# A nanobody against a STAS/SEC14 domain-containing protein

The starting design is a nanobody (VHH) modelled against loops of a STAS/SEC14 domain-containing protein from Cytophagales. Structures and binding outcomes alike are computed, with nothing measured.

Target: MTKELINPFGRVYLSIKEDSQNRLIYVNWMGYLTEENVKTGAKAYTQALADAGYNCVLNDTRLIIGSWDHSMDWVINEWAPSAAKAGLKRFAMLANPESFGESSASTFLNQLKSFEAKSFDNLETAKKWLAAYSTVK

Starting binder: QVQLVESGGGLVQAGDSLRLSCAASGRTFSLYDVGWFRQAPGKERERVASINTDGSKTDYADSVKGRFTISRDNAKRTLYLQMNTLKPEDTAVYYCAAMDKYLDIYWGQGTQVTVSS

In silico complex, binder last:
Amino acid sequence: MTKELINPFGRVYLSIKEDSQNRLIYVNWMGYLTEENVKTGAKAYTQALADAGYNCVLNDTRLIIGSWDHSMDWVINEWAPSAAKAGLKRFAMLANPESFGESSASTFLNQLKSFEAKSFDNLETAKKWLAAYSTVK
Amino acid sequence: QVQLVESGGGLVQAGDSLRLSCAASGRTFSLYDVGWFRQAPGKERERVASINTDGSKTDYADSVKGRFTISRDNAKRTLYLQMNTLKPEDTAVYYCAAMDKYLDIYWGQGTQVTVSS
């Protein structure tokens, strides 16, 4: 099942997919993101993770336009601890090399303490890293 | 930074018509997609209608199609909603909203529309 989050004007900014085969939540962000988009989206996919009983998120940021640094404090200090409590153990970030989105991802990874996270520029490599956790479980 | 002020709300009877206006100030109105939204007591805010920057594309909620018409006058910096064949379920606070190219949304204060049977 795929859930799409839309702003009041109907523009999709996040899709959330439960991948039962790989036991992960796949999220795909799109376009310019406001602080409210980030907060609403992160809460929604964290709830999907908890509801499914999964421990892995594949966080695809390749379609983000611009940086998401505006949300960094909230993501690190508020969201990440709550996501860890909800069961998040491995968080794979997909980012385009040398983009502003990759810069935001790098800042996030340097500050993160709550769960294991890693950045990738390739979808299949990210999935393999997450699968190693799910198999050992 | 755009400021939006709604007007034209009021109490009307079922079957009546009403026209809402939204005056924009601050930033250039023609740079925004704009729309009308409504919130009835105890319900979430919902989109009623939207119109893009030059007016070439409109969208309507199914519940108002054929009865409501959105329009904009960029020279007068005004957004309109013509509401025909009003029903009691149209009762709500109506809000004007504008979205910039960075997808930030700016809201008006709202105007009450009450439709009695």

Numbering is sequential along each chain, not by an antibody scheme. Target F9 is surrounded by binder D33 (CDR1), S50 (CDR2), A97, M99 and I105 (CDR3), and framework F37, while framework R47 hydrogen-bonds to its backbone. Binder F37, I105 and W107 cover target P8. Target R11 meets binder D33, M99 and L103, and target Y32 meets binder Y102.

Each mutant is made from, and compared with, the baseline, meaning the best design so far.

## M99I

Binder M99 lies against target F9 and R11. M99I yields a looser predicted binder. The mutant has no reliable placement, so its contacts are unknown. Isoleucine is also hydrophobic, but it branches beside the backbone and may fit poorly where flexible methionine can bend.

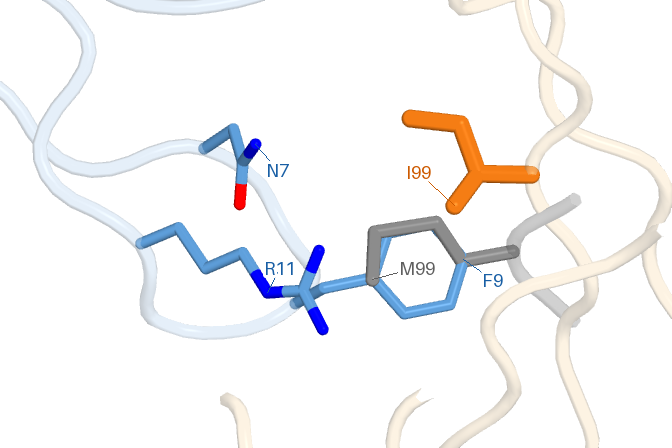
M99I near target N7, F9 and R11, with the old side chain gray, the new one orange and target residues blue. Throughout, dashed lines are the polar contacts of just the one model drawn; some don't hold up in repeat predictions, and the text doesn't count them.

## Y102D

Binder Y102, in CDR3, rests on target Y32. With Y102D in place, the binder is predicted to underperform the baseline. Its position on the target becomes uncertain. A small, charged aspartate probably cannot replace the broad surface of an aromatic ring.

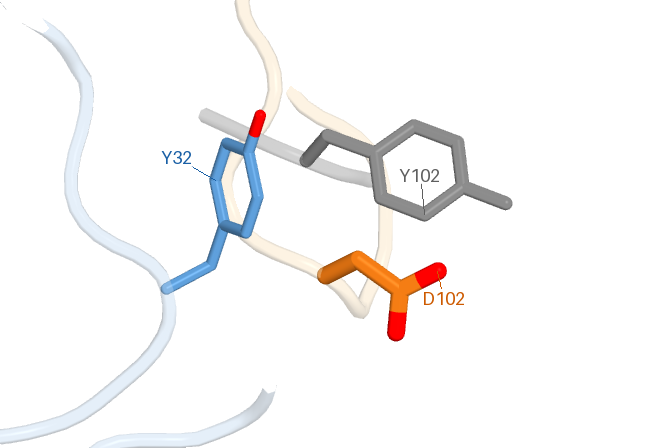
Y102D near target Y32.

## M99Y

This mutation puts a ring in place of the methionine touching target F9 and R11. With M99Y, the binder likely ranks below the baseline in predicted binding. No dependable bound arrangement emerges. Tyrosine can pair well with phenylalanine and arginine, but here it may be too wide and rigid.

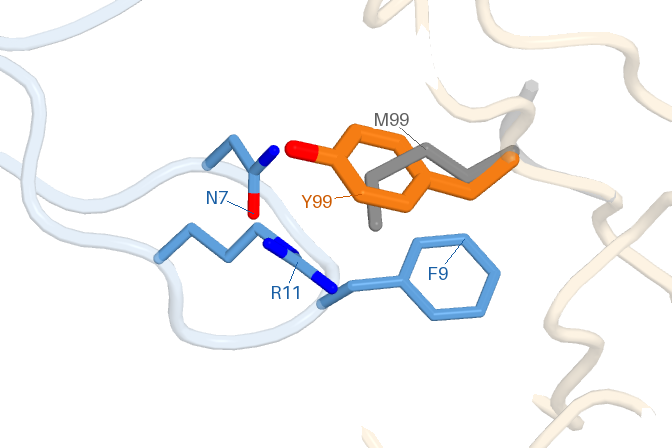
M99Y near target N7, F9 and R11, with the mutant laid onto the earlier design's pose.

## M99T

Threonine offers target F9 and R11 a shorter, more polar neighbor than methionine. The prediction for M99T is reduced affinity, again with uncertain docking. Together, the substitutions suggest that this position needs a long, unbranched side chain.

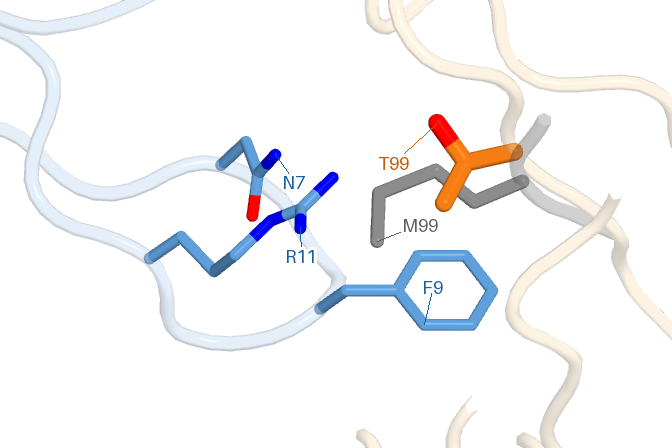
M99T near target N7, F9 and R11.

## I105L

Binder I105 spans target N7, P8 and F9. I105L gives a binder expected to hold the target more loosely, and the model cannot place it with confidence. Leucine has the same volume but branches farther out, so shape probably matters beyond hydrophobicity.

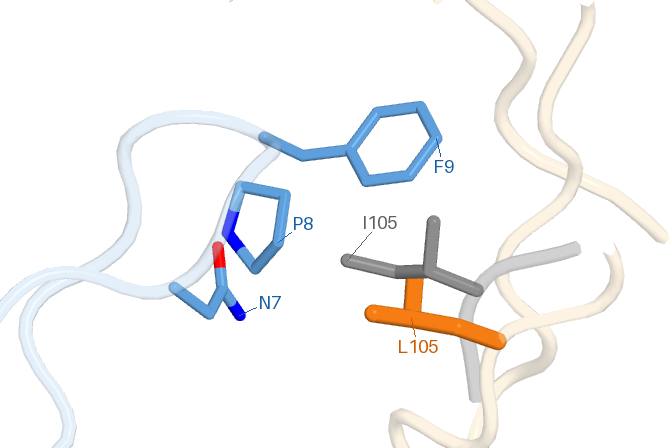
I105L near target N7, P8 and F9.

## D33G

Binder D33 touches target F9 and forms a salt bridge with R11. Carrying D33G, the binder appears to fall short of the baseline in modelled binding. Its binding mode is unresolved. Glycine removes the whole side chain and adds backbone freedom, either of which could unsettle this edge of the site.

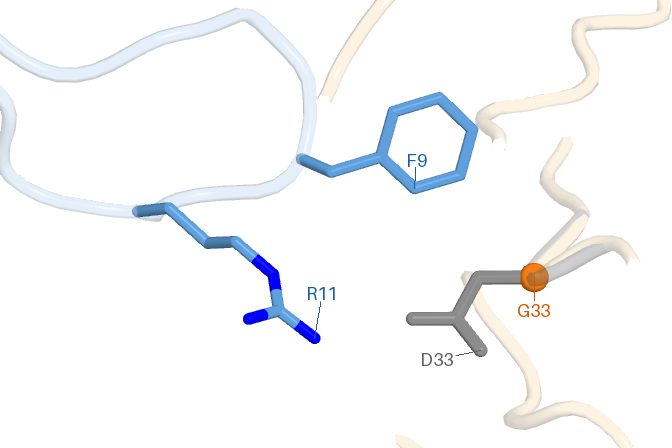
D33G near target F9 and R11, with the mutant laid onto the earlier design's pose.

## A97W

Binder A97 presents its methyl group to target F9. A97W is predicted to rank below the baseline, and it yields no trustworthy complex. Tryptophan plausibly fills the space that F9 needs. The starting design remains the baseline.

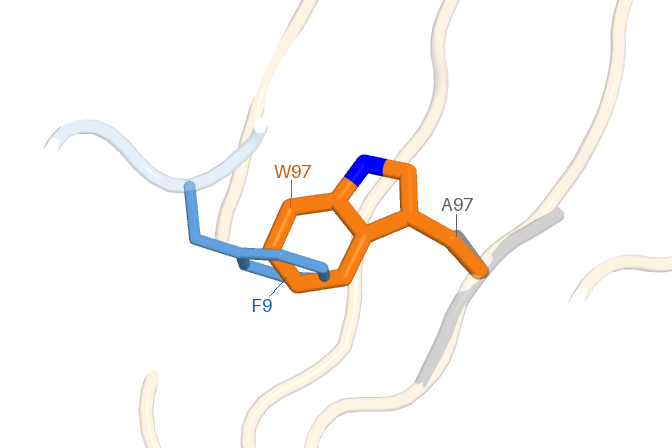
A97W near target F9, with the mutant laid onto the earlier design's pose.

## D33E

This mutation lengthens the acidic side chain that meets target F9 and R11. D33E is computed to enhance affinity and becomes the baseline. E33 keeps both the F9 contact and the R11 salt bridge, so the contacts alone do not explain the gain. The extra methylene may allow a more comfortable geometry.

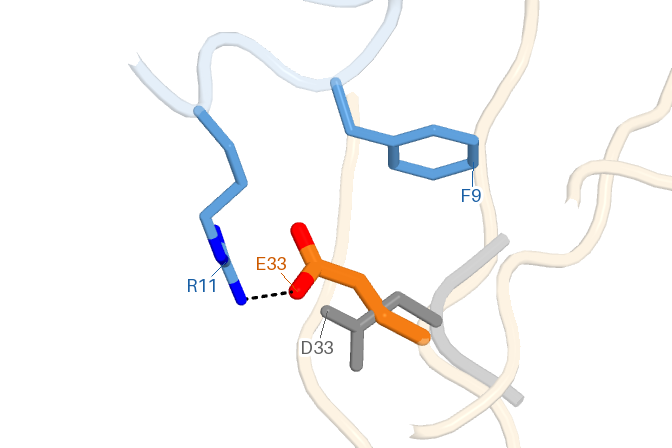
D33E near target F9 and R11.

## M99I on the D33E background

Binder M99 still touches target F9 and R11. Here M99I yields a much looser predicted binder, with no settled position on the target. Glutamate at binder position 33 does not appear to make room for the branched side chain.

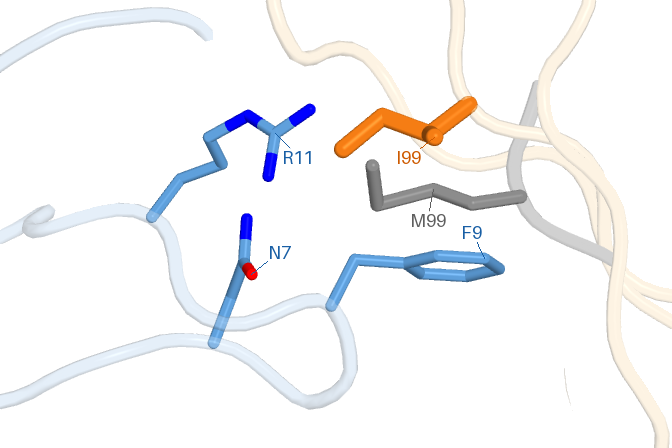
Close-up of M99I beside target N7, F9 and R11.

## L103D

In the current baseline, binder L103 of CDR3 leans on target Y32. With L103D in place, the binder is expected to outbind the baseline, and the mutation is carried forward. D103 lies against target R11 and forms a salt bridge with it. Pairing with that positive charge is probably worth more than leucine's nonpolar contact.

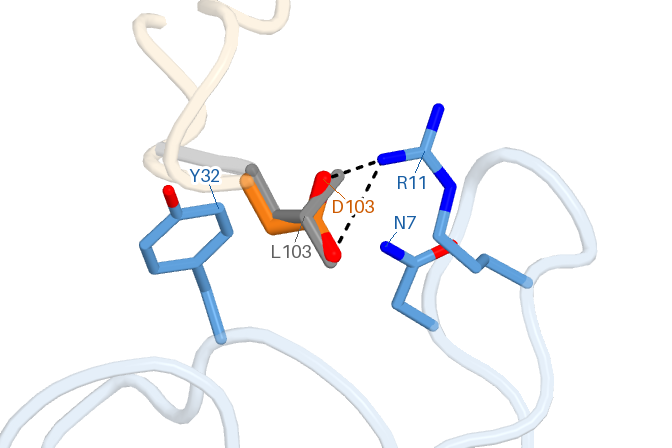
L103D near target N7, R11 and Y32.

## M99I on the D33E+L103D background

Binder M99 now touches only target F9. With M99I, predicted binding ranks below the baseline. This time the complex can be interpreted, and I99 reaches both F9 and R11. The added contact does not account for the loss, though a poorer fit of the branched side chain remains plausible.

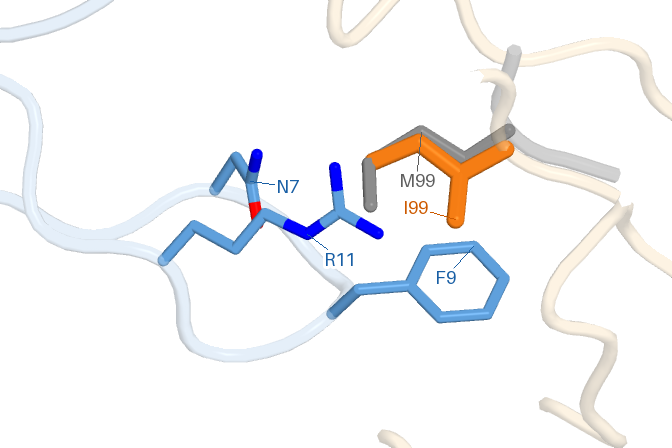
M99I with target N7, F9 and R11 drawn.

## D104K

Binder D104, in CDR3, only grazes target T34. The charge reversal D104K brings a large gain in predicted affinity and joins the baseline.

K104 lies along target Y32, and its neighbors adjust. Binder Y102 gives up its packing against Y32, makes a backbone-to-backbone hydrogen bond with that residue, and settles against target I65. Binder I105 regains contact with target N7. Lysine's long chain suits an aromatic surface, and the gain probably reflects this wider reseating of CDR3 too.

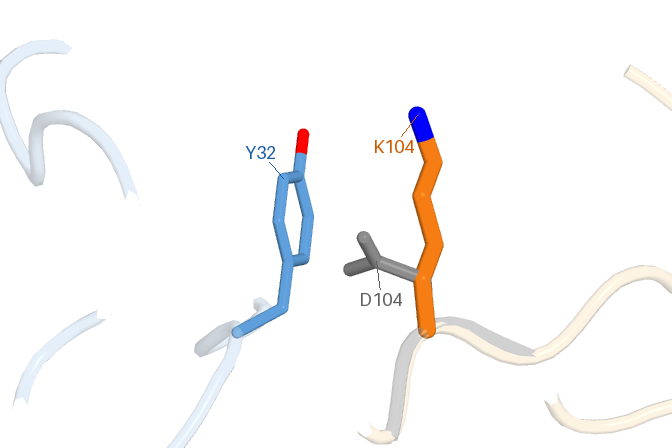
D104K near target Y32, with the old binder laid onto the new pose.

## I105V

Binder I105 again spans target N7, P8 and F9. I105V produces a far looser binder in the prediction. V105 keeps F9 but loses N7 and P8. Valine preserves the branching and lacks one carbon, so, taken with I105L, the result suggests that both isoleucine's reach and its shape count.

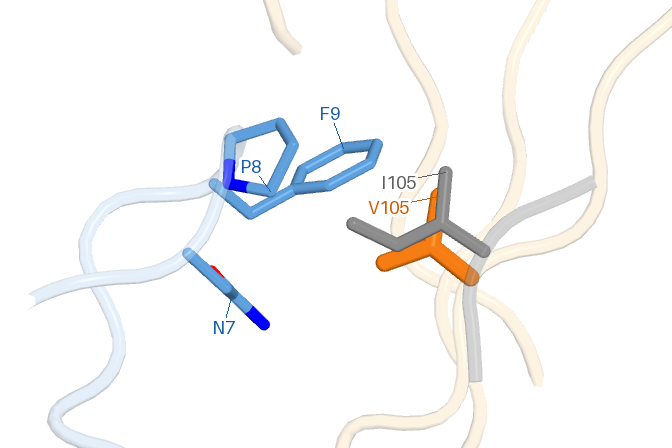
I105V near target N7, P8 and F9.

## Y102L

Binder Y102 touches target I65 and shares a backbone hydrogen bond with target Y32. With Y102L in place, the binder is modelled as greatly underperforming the baseline. L102 still meets I65, but the hydrogen bond disappears. Leucine has the same backbone groups, so the tyrosine side chain probably helps position the loop, which would also fit the Y102D result.

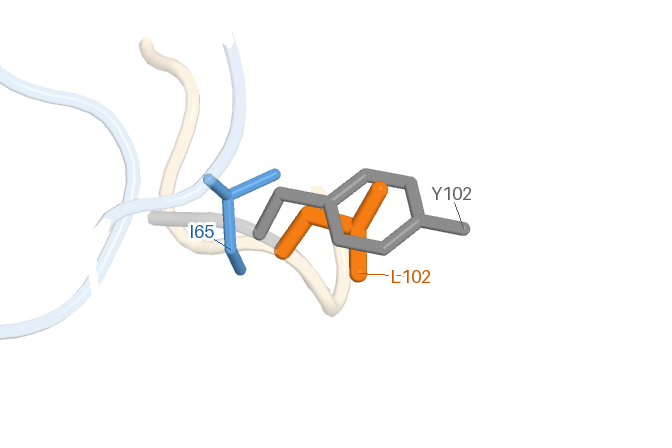
Y102L near target I65.

## E33N

Binder E33 touches target F9 but no longer forms a salt bridge with R11. With E33N, the binder ranks about level with the baseline in predicted binding, and E33 stays. N33 only brushes F9. With binder D103 pairing with R11, charge and length at position 33 seem to matter less than before.

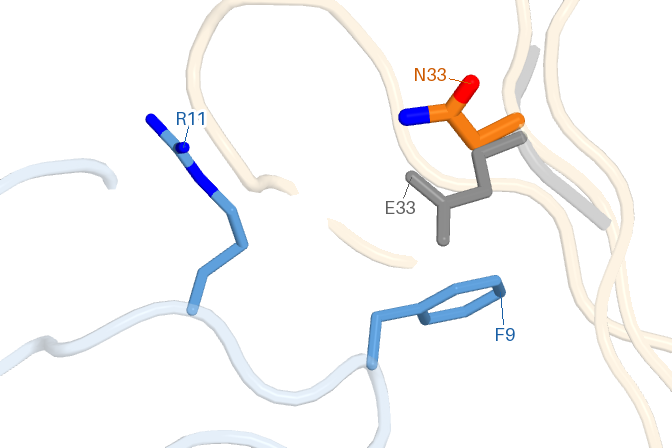
E33N near target F9 and R11.

## What the target wants

The best design carries D33E+L103D+D104K. It is predicted to bind far better than the start, and its interface is modelled with confidence.

Final binder: QVQLVESGGGLVQAGDSLRLSCAASGRTFSLYEVGWFRQAPGKERERVASINTDGSKTDYADSVKGRFTISRDNAKRTLYLQMNTLKPEDTAVYYCAAMDKYDKIYWGQGTQVTVSS

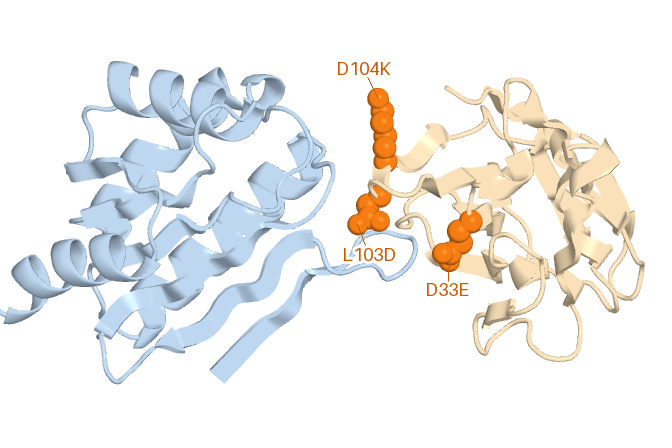
The whole final complex, with the target pale blue, the binder pale orange and side chains that differ from the start as orange spheres.

The predictions favor a close-fitting, largely nonpolar cradle for target P8 and F9. On the binder, that means flexible methionine at 99, isoleucine at 105 and, judging from one bulky replacement, a small residue at 97. Binder F37, S50 and W107 complete the cradle but are untested.

For target R11, the predictions favor an acidic partner at binder position 103. Once that and K104 are present, position 33 accepts either glutamate or asparagine. For target Y32 and I65, they favor lysine at binder position 104 and tyrosine at 102, whose backbone bonds to Y32 while the residue rests on I65.

The changes to avoid are branched or aromatic side chains at 99, tryptophan at 97, loss of the ring at 102 and, at least in the starting design, glycine at 33. Even leucine or valine at 105 lowers predicted binding, so the nonpolar positions appear to demand a particular shape, while the gains come from placing charged side chains around them.